Changes to a minibinder against a GIY-YIG nuclease family protein

The starting design is a 63-residue helical minibinder. Its target is a GIY-YIG nuclease family protein from Spirochaetales, possibly a single domain of it.

Target sequence: MDYGISVQEKGEAVHYSIRWSPLELAERWSINAKVPAVAGVYEIYWMDDHNHLRMLSVGQTHYGGLRSEIRRLTDPELITDTKTKKTLEEQEIWFRYCPSHSPEIMADVVWYFKKTYFPENPGVEHSGRYRKIYMNESAPDKLIWVP

Starting design: MTVEEAVEKLEELYRKELKKGKPPNSRKMMFEVAGDFSDDDQEEIQQRFLQLKIAVNEEFDEQ

Modelled complex:
């Protein structure tokens, strides 16, 4: 299975095609066994009482790698934000990831999703290389809900 | 609403958001349009939406 990000540049625009890993329940042994220790983009979700997945975070990791960053982000003992800590303790947590070695590609992808899901304060900048970013996603999972 | 009608509605919403110049929230659109369909129908709608997004993105880029 080759999860990753394909890039098609077209003038001043770029088309990214993301092949996401399957959604997995965030359990320590599973993360350690299944998640590669490489750079990439991740999404963390919690499952609400209506079986809808709600996004906790989307981000990138370069130096620590996906395995240690997903482990850190899903461990309530390592989280200082009180609301997030409580969610991690009380709710079913799911994640998926997409390897990428390019800081610029990761920056563009994370910016796109931050702008989509957290438009009031995305908190990140894109790489500045393109005037327009188009996003295509592929995943083995059914609908991912983000209220 | 039929599966075909749901896919047509998703295309309409997606194009509308692309015209605004913002990243479209495809997952929210799926929830609002297809949330009450059966699991099998939701999977079909999602796969067709993924394919139509590729074509629409290419169309907008060519303008």
């Amino acid at each position: 299975m080759d999860y990753g990000i394909s890039v098609q540049e077209k003038g001043e625009a770029v088309h990214y095609s993301i092949r996401w890993s399957p959604l997995e329940l965030a359990e320590r042994w599973s993360i350690n066994a299944k998640v590669p220790a490489v750079a990439g983009v991740y999404e963390i979700y919690w499952m609400d009482d209506h079986n809808h997945l709600r996004m906790l975070s989307v981000g990138q990791t370069h130096y620590g790698g996906l395995r240690s960053e997903i482990r850190r982000l899903t461990d309530p003992e390592l989280i200082t934000d009180t609301k997030t800590k409580k969610t991690l303790e009380e709710q079913e947590i799911w994640f998926r990831y997409c390897p990428s070695h390019s800081p610029e590609i990761m920056a563009d992808v994370v910016w796109y999703f931050k702008k989509t899901y957290f438009p009031e304060n995305p908190g990140v900048e894109h790489s500045g290389r393109y005037r327009k970013i188009y996003m295509n996603e592929s995943a083995p999972d059914k609908l991912i809900w983000v209220p | 609403m039929t599966v075909e009608e749901a896919v047509e509605k998703l295309e309409e919403l997606y194009r509308k958001e692309l015209k605004k110049g913002k990243p479209p929230n495809s997952r929210k659109m799926m929830f609002e349009v297809a949330g009450d369909f059966s699991d099998d129908d939701q999977e079909e709608i999602q796969q067709r939406f993924l394919q139509l997004k590729i074509a629409v993105n290419e169309e907008f880029d060519e303008q």

Every structure and binding effect here is inferred by computation, and none is observed in an experiment.

In a binder loop, Pro23 rests on target Tyr112 and Lys115, and Asn25 on Thr116 and Tyr117. From helix 2, binder Arg27 forms salt bridges with target Glu43 and Glu137, while Met30 lies against Leu143 and Phe31 against His52 and Trp145. Binder helix 3 runs along the target's strands, with Ile54, Asn57, Phe60 and Asp61 meeting a patch formed by target Lys10, His15, Tyr134 and Asn136. Each step is compared with the reference, the best design so far.

Step 1. With binder glutamate 62 changed to glutamine, the complex is predicted to hold about as before. Neither side chain keeps a steady contact with the target, which probably explains why removing this helix 3 charge matters little. The starting design remains the reference.

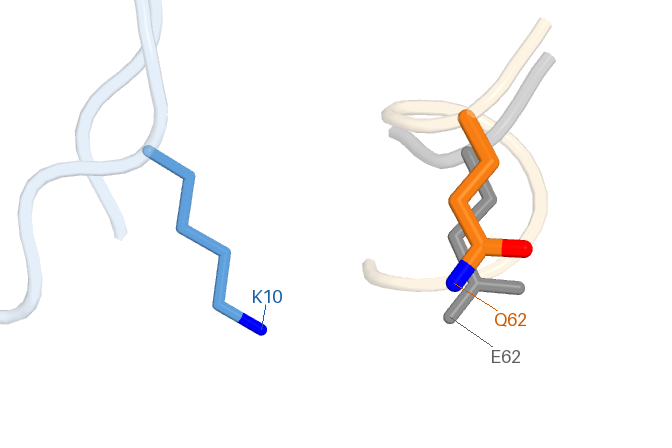
Binder glutamate 62 to glutamine with target Lys10; close-ups show the old side chain in gray, the new one in orange and target residues in blue. Each close-up shows one of several predicted models, with close polar atoms joined by dashes; some don't hold up in repeat predictions, and the text doesn't count them.

Step 2. Change: binder arginine 27 to glutamine | predicted affinity flag: DOWN. Besides its salt bridges, Arg27 hydrogen-bonds to target Tyr45 and Tyr117 and packs against Tyr117 and Val146. The shorter, neutral Gln27 offers only hydrogen bonds to Tyr117 and Glu137. Pairing with the glutamates seems to be worth more than escaping the like charge of nearby target Arg96. The change is dropped.

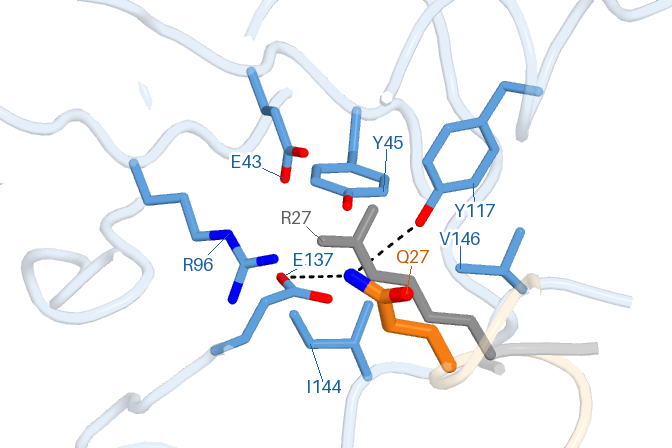
Binder arginine 27 to glutamine, with target Glu43, Tyr45, Arg96, Tyr117 and Glu137.

Step 3. The model suggests that binder phenylalanine 60 to histidine leaves affinity higher than before. Phe60, in helix 3, only packs against target Tyr134. His60 keeps that packing and adds a hydrogen bond to the same residue. A ring with polar nitrogens suits a tyrosine partner, and this is the likely source of the gain. The variant becomes the reference.

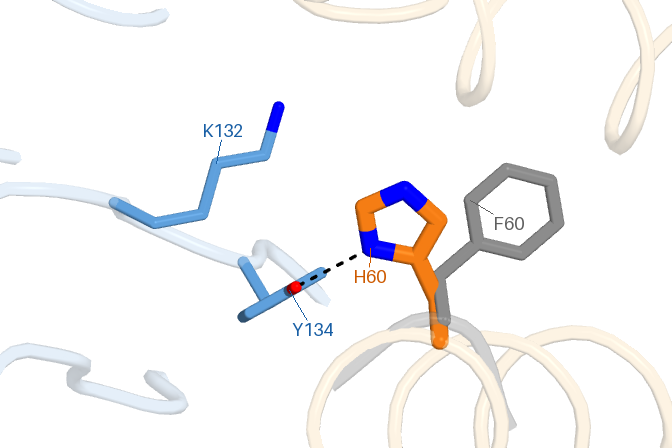
Binder phenylalanine 60 to histidine, with target Lys132 and Tyr134.

Step 4. Predicted effect on affinity of binder phenylalanine 31 to tyrosine, glycine 35 to glutamate and leucine 50 to isoleucine: beneficial. In the reference, Phe31 packs against target His52. Tyr31, with its added hydroxyl, also hydrogen-bonds to His52 and lies against Trp145. Ile50 settles onto target Ser138, which Leu50 only grazes, while loop position 35 hardly reaches target Leu143 in either form. The new contacts could each help, but the credit cannot be divided. All three changes enter the reference.

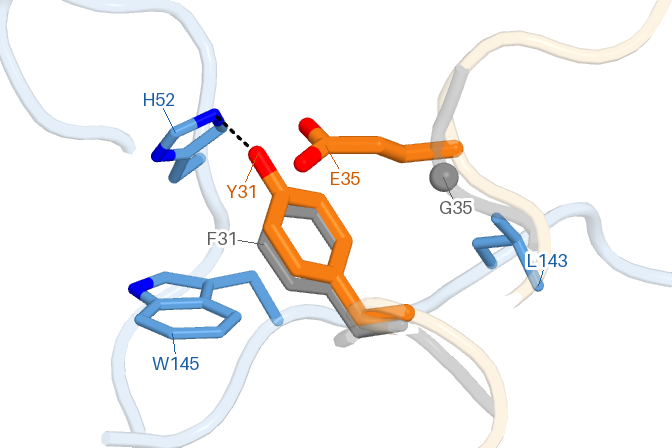
Binder phenylalanine 31 to tyrosine and glycine 35 to glutamate, with target His52, Leu143 and Trp145.

Step 5. Owing to binder arginine 27 to leucine, isoleucine 50 to tyrosine and glutamate 58 to lysine, the modelled complex weakens sharply. No reliable pose emerges, so the new contacts are unknown. Leucine cannot form the salt bridges of Arg27, tyrosine adds bulk by target Ser138, and lysine brings positive charge near target Lys10. Any of these may contribute, and none is kept.

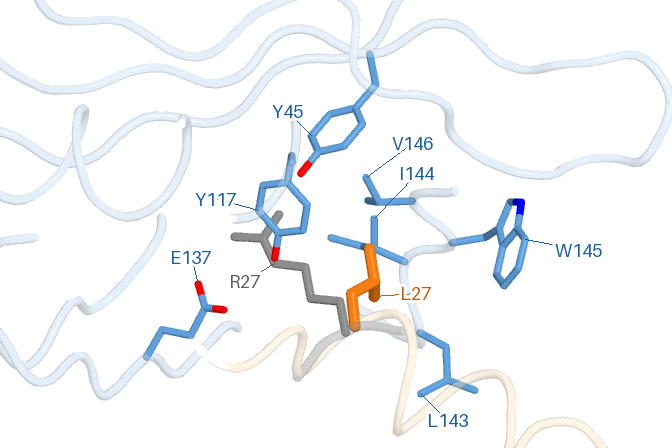
Binder arginine 27 to leucine, laid onto the earlier design's pose, with target Tyr45, Tyr117, Glu137 and Val146.

Step 6. Changes: binder methionine 30 to glycine, asparagine 57 to isoleucine and aspartate 61 to serine | predicted affinity flag: far DOWN. Again the binder cannot be placed with confidence. In the reference, Met30 covers target Leu143, Asn57 hydrogen-bonds to Asn136, and Asp61 to His15. Glycine removes a side chain and tends to loosen helices, isoleucine has no polar group, and serine is shorter and uncharged. The cause is not isolated, and the reference stands.

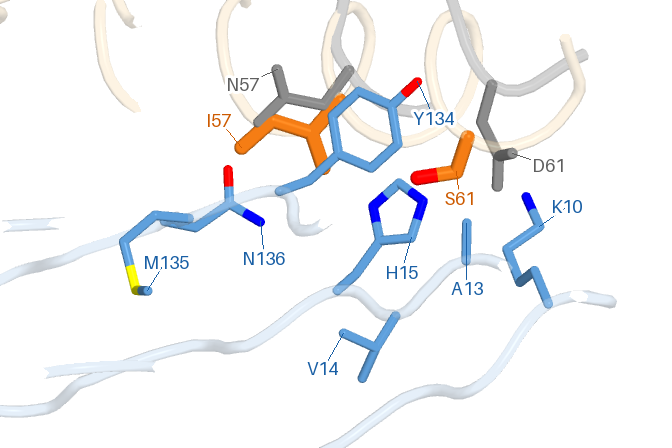
Binder aspartate 61 to serine and asparagine 57 to isoleucine, laid onto the earlier design's pose, with target His15, Tyr134 and Asn136.

Step 7. The model suggests that binder proline 23 to glutamine, asparagine 25 to leucine and isoleucine 50 to arginine leave affinity much lower. Position 23 moves from target Tyr112 and Lys115 to Trp111 and Lys132, and Leu25 keeps Thr116 but loses Tyr117. Arg50 trades packing on target Ser138 for a hydrogen bond to the Glu137 backbone. The binder loop gains backbone hydrogen bonds, but Ile54 and Asn57 lose their contacts with target Asn136. The binder appears to shift into a poorer fit, and the set is discarded.

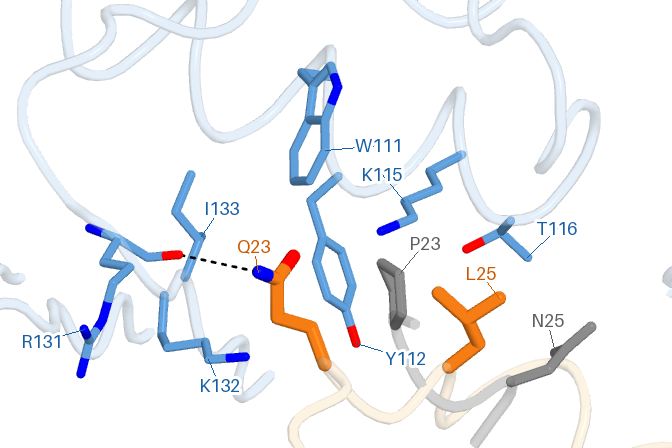
Binder proline 23 to glutamine and asparagine 25 to leucine, with target Trp111, Tyr112, Lys115, Thr116 and Lys132.

Step 8. Expected effect on affinity, binder isoleucine 54 to phenylalanine: detrimental. Both side chains pack against target Asn136. With the ring in place, binder Ile50 leaves target Ser138, although binder Glu58 gains a salt bridge with target Lys10. The extra bulk may disturb how helix 3 lies on the strand. Ile54 stays.

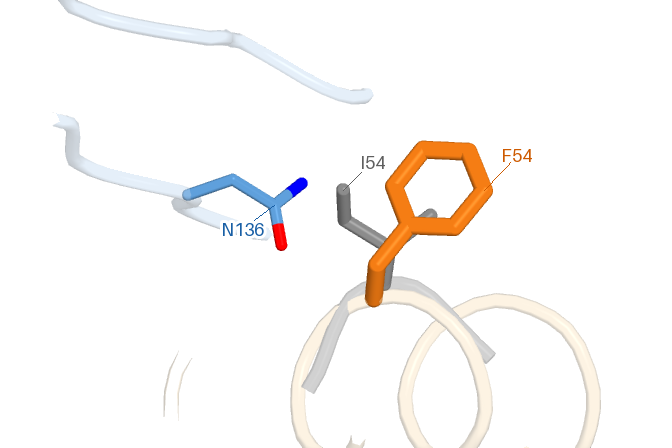
Binder isoleucine 54 to phenylalanine, with target Asn136.

Step 9. With binder isoleucine 54 changed to valine, the computed complex stays about as strong as before. Valine, one carbon smaller and similarly branched, still reaches target Asn136, and binder Asp39 picks up a salt bridge with target Lys142. A compact aliphatic group seems sufficient here. With no clear gain, the reference keeps Ile54.

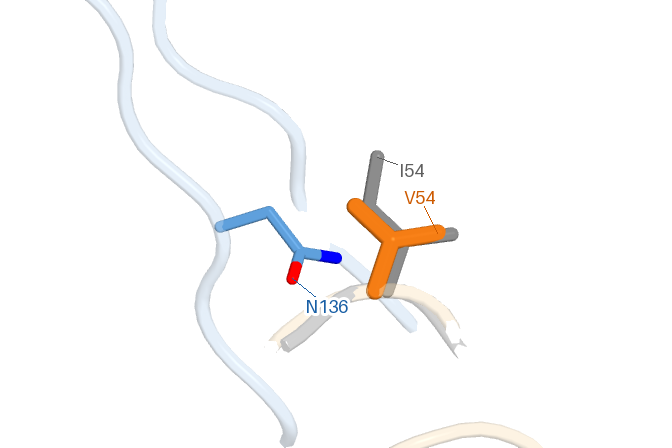
Binder isoleucine 54 to valine, with target Asn136.

Step 10. Changes: binder leucine 13 to lysine, arginine 48 to leucine and isoleucine 54 to phenylalanine | predicted affinity flag: far DOWN. Phe54 still packs against target Asn136, but binder Asn57 loses its hydrogen bond to that residue. Positions 13 and 48 have no steady target contact before or after. The drop exceeds that from Phe54 alone, so these two changes may add harm indirectly, perhaps through the binder's own fold. None is carried forward.

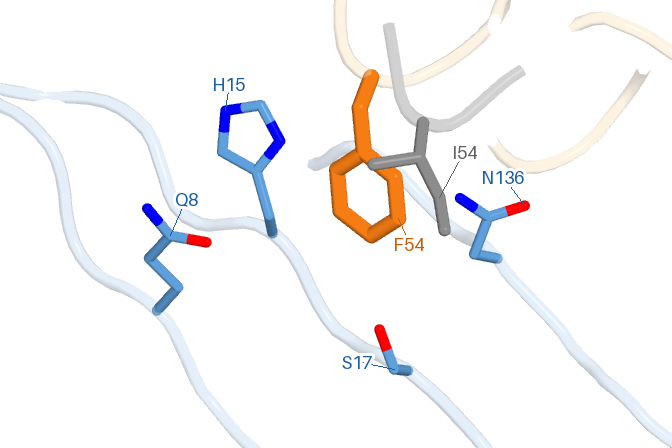
Binder isoleucine 54 to phenylalanine, with target Gln8, His15, Ser17 and Asn136.

Step 11. The model suggests that binder arginine 27 to leucine, glutamine 42 to tyrosine and isoleucine 54 to lysine leave affinity far below the reference. There is no trustworthy pose to inspect. The set removes the charge that pairs with target Glu43 and Glu137, enlarges the residue against Leu143 and puts a long, charged side chain by Asn136. Leu27 is shared with step 5, which makes it a suspect, though it is not tested alone. The reference is unchanged.

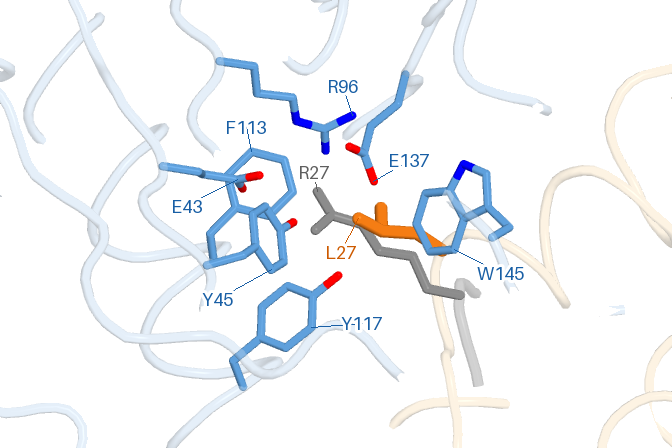
Binder arginine 27 to leucine, with target Glu43, Tyr45, Arg96, Tyr117 and Glu137.

Step 12. Predicted effect on affinity, binder leucine 18 to tyrosine: strongly detrimental. This helix 1 position packs against target Tyr134 in both forms, but binder Asn57 loses its hydrogen bond to target Asn136. Asn57 also lies against Tyr134, so the larger ring may crowd a shared site. Leu18 is retained.

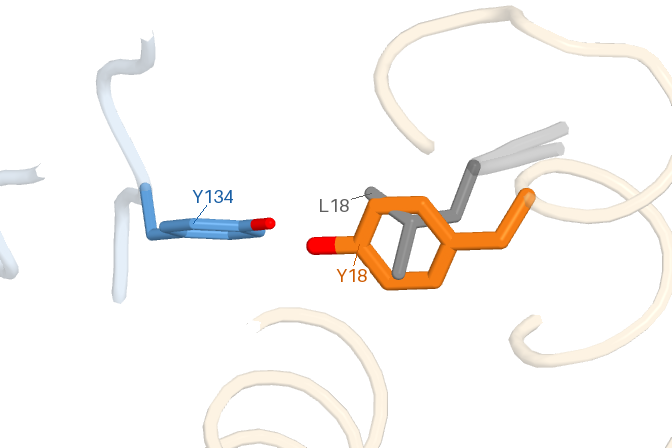
Binder leucine 18 to tyrosine, with target Tyr134.

Step 13. Owing to binder proline 23 to alanine, the complex is predicted to weaken greatly. Ala23 keeps target Tyr112 and exchanges Lys115 for Thr116, a small shift that does not explain so large a loss. Proline restricts the backbone and may hold this loop in shape, which would also fit the result with glutamine in step 7. Pro23 stays.

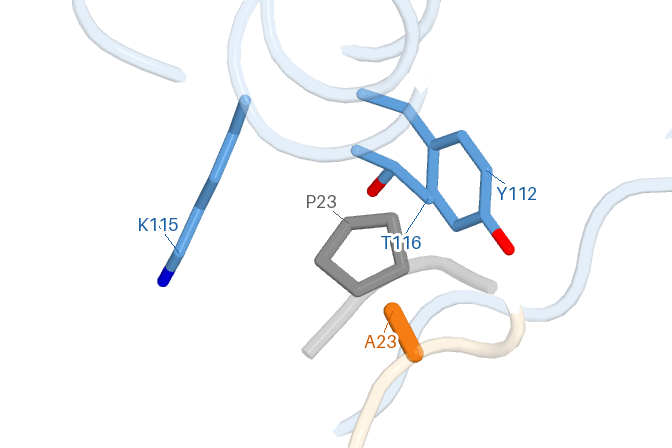
Binder proline 23 to alanine, with target Tyr112, Lys115 and Thr116.

Step 14. Change: binder arginine 27 to phenylalanine | predicted affinity flag: DOWN. The ring packs against target Tyr117, Ile144 and Val146, but the salt bridges and hydrogen bonds of Arg27 are gone. Elsewhere, binder Glu58 pairs with target Lys10, and binder Ile50 leaves Ser138. Nonpolar packing apparently cannot replace the charge here, just as glutamine's hydrogen bonds cannot. The reference keeps Arg27.

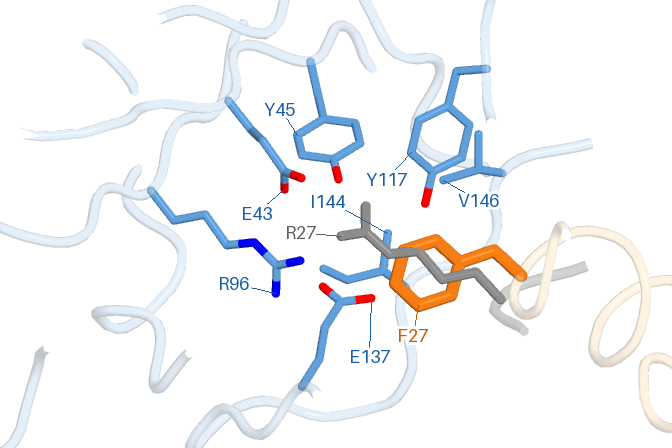
Binder arginine 27 to phenylalanine, with target Glu43, Tyr117, Glu137, Ile144 and Val146.

Step 15. The model suggests that binder alanine 34 to valine leaves affinity roughly where it was. From helix 2, either residue only brushes target Leu143. Binder Leu18 loses its packing on target Tyr134, and binder Gln42 on Leu143, so those contacts may be minor. The change is not adopted.

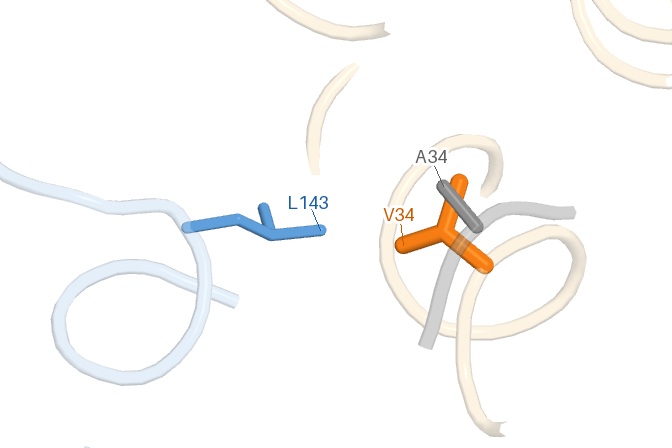
Binder alanine 34 to valine, with target Leu143.

Step 16. Expected effect on affinity of binder asparagine 57 to methionine, glutamate 58 to tryptophan and glutamate 62 to alanine: strongly detrimental. Met57 packs against target His15 and Tyr134 but gives up the hydrogen bond to Asn136. Trp58 lies on target Gln8 and Lys10, which Glu58 scarcely reaches, and position 62 stays peripheral. New hydrogen bonds appear, including binder Lys53 to target Asn136, but binder Tyr31, Ile54 and His60 all lose packing. The new contacts seem to come at the expense of better ones, and the set is dropped.

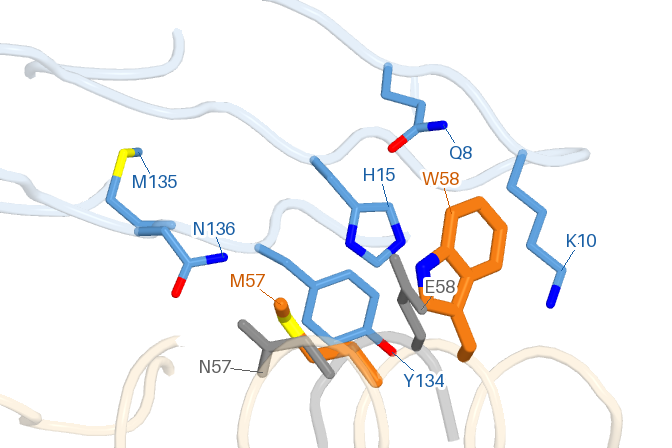
Binder asparagine 57 to methionine and glutamate 58 to tryptophan, with target Gln8, Lys10, His15, Tyr134 and Asn136.

Step 17. Owing to binder methionine 30 to tryptophan, alanine 34 to leucine and aspartate 61 to valine, the modelled complex weakens sharply. Trp30 meets target Ile144 and Val146 instead of Leu143, and Leu34 just grazes His52. Val61 packs against target Lys10, His15 and Tyr134 without the hydrogen bonds of Asp61. Binder Tyr31, Gln42 and Ile50 also lose packing. Added bulk and lost polar contacts are both plausible causes. The reference stands.

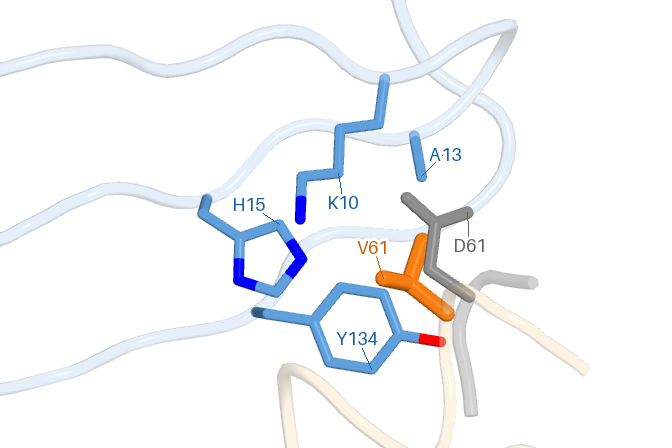
Binder aspartate 61 to valine, with target Lys10, Ala13, His15 and Tyr134.

The best design overall is the one from step 4, carrying Tyr31, Glu35, Ile50 and His60. It is predicted to bind far better than the starting design, with a confidently modelled interface.

Final design: MTVEEAVEKLEELYRKELKKGKPPNSRKMMYEVAEDFSDDDQEEIQQRFIQLKIAVNEEHDEQ

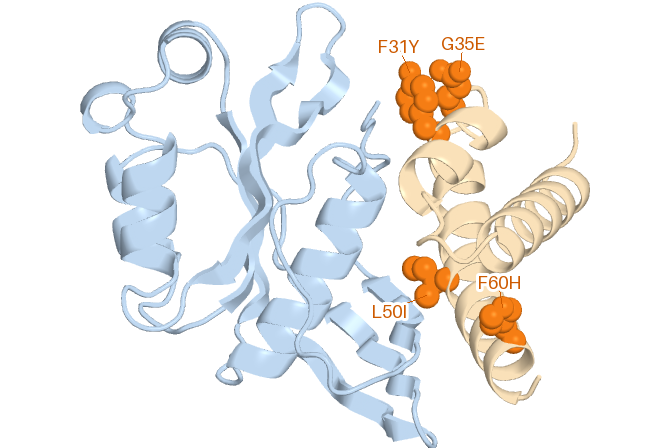
The whole final complex, with the target in pale blue, the binder in pale orange and side chains that differ from the start as orange spheres.

For this target, the predictions favor arginine at binder position 27, pairing with target Glu43 and Glu137, and proline at 23, against the helix bearing target Tyr112. They favor histidine at 60, which both packs against and hydrogen-bonds to target Tyr134. Near that site they favor moderate size, with leucine at binder position 18 and isoleucine or valine at 54.

With less certainty, because these positions change only in groups, they favor binder Tyr31 at target His52, Met30 at Leu143, Ile50 at Ser138, and the hydrogen bonds from Asn57 to Asn136 and from Asp61 to His15. Binder positions 34 and 62 tolerate the conservative changes tried singly. The predictions argue against removing the charge at 27, replacing the proline at 23, placing aromatic rings at 18 or 54, and trading the polar contacts of helix 3 for nonpolar packing.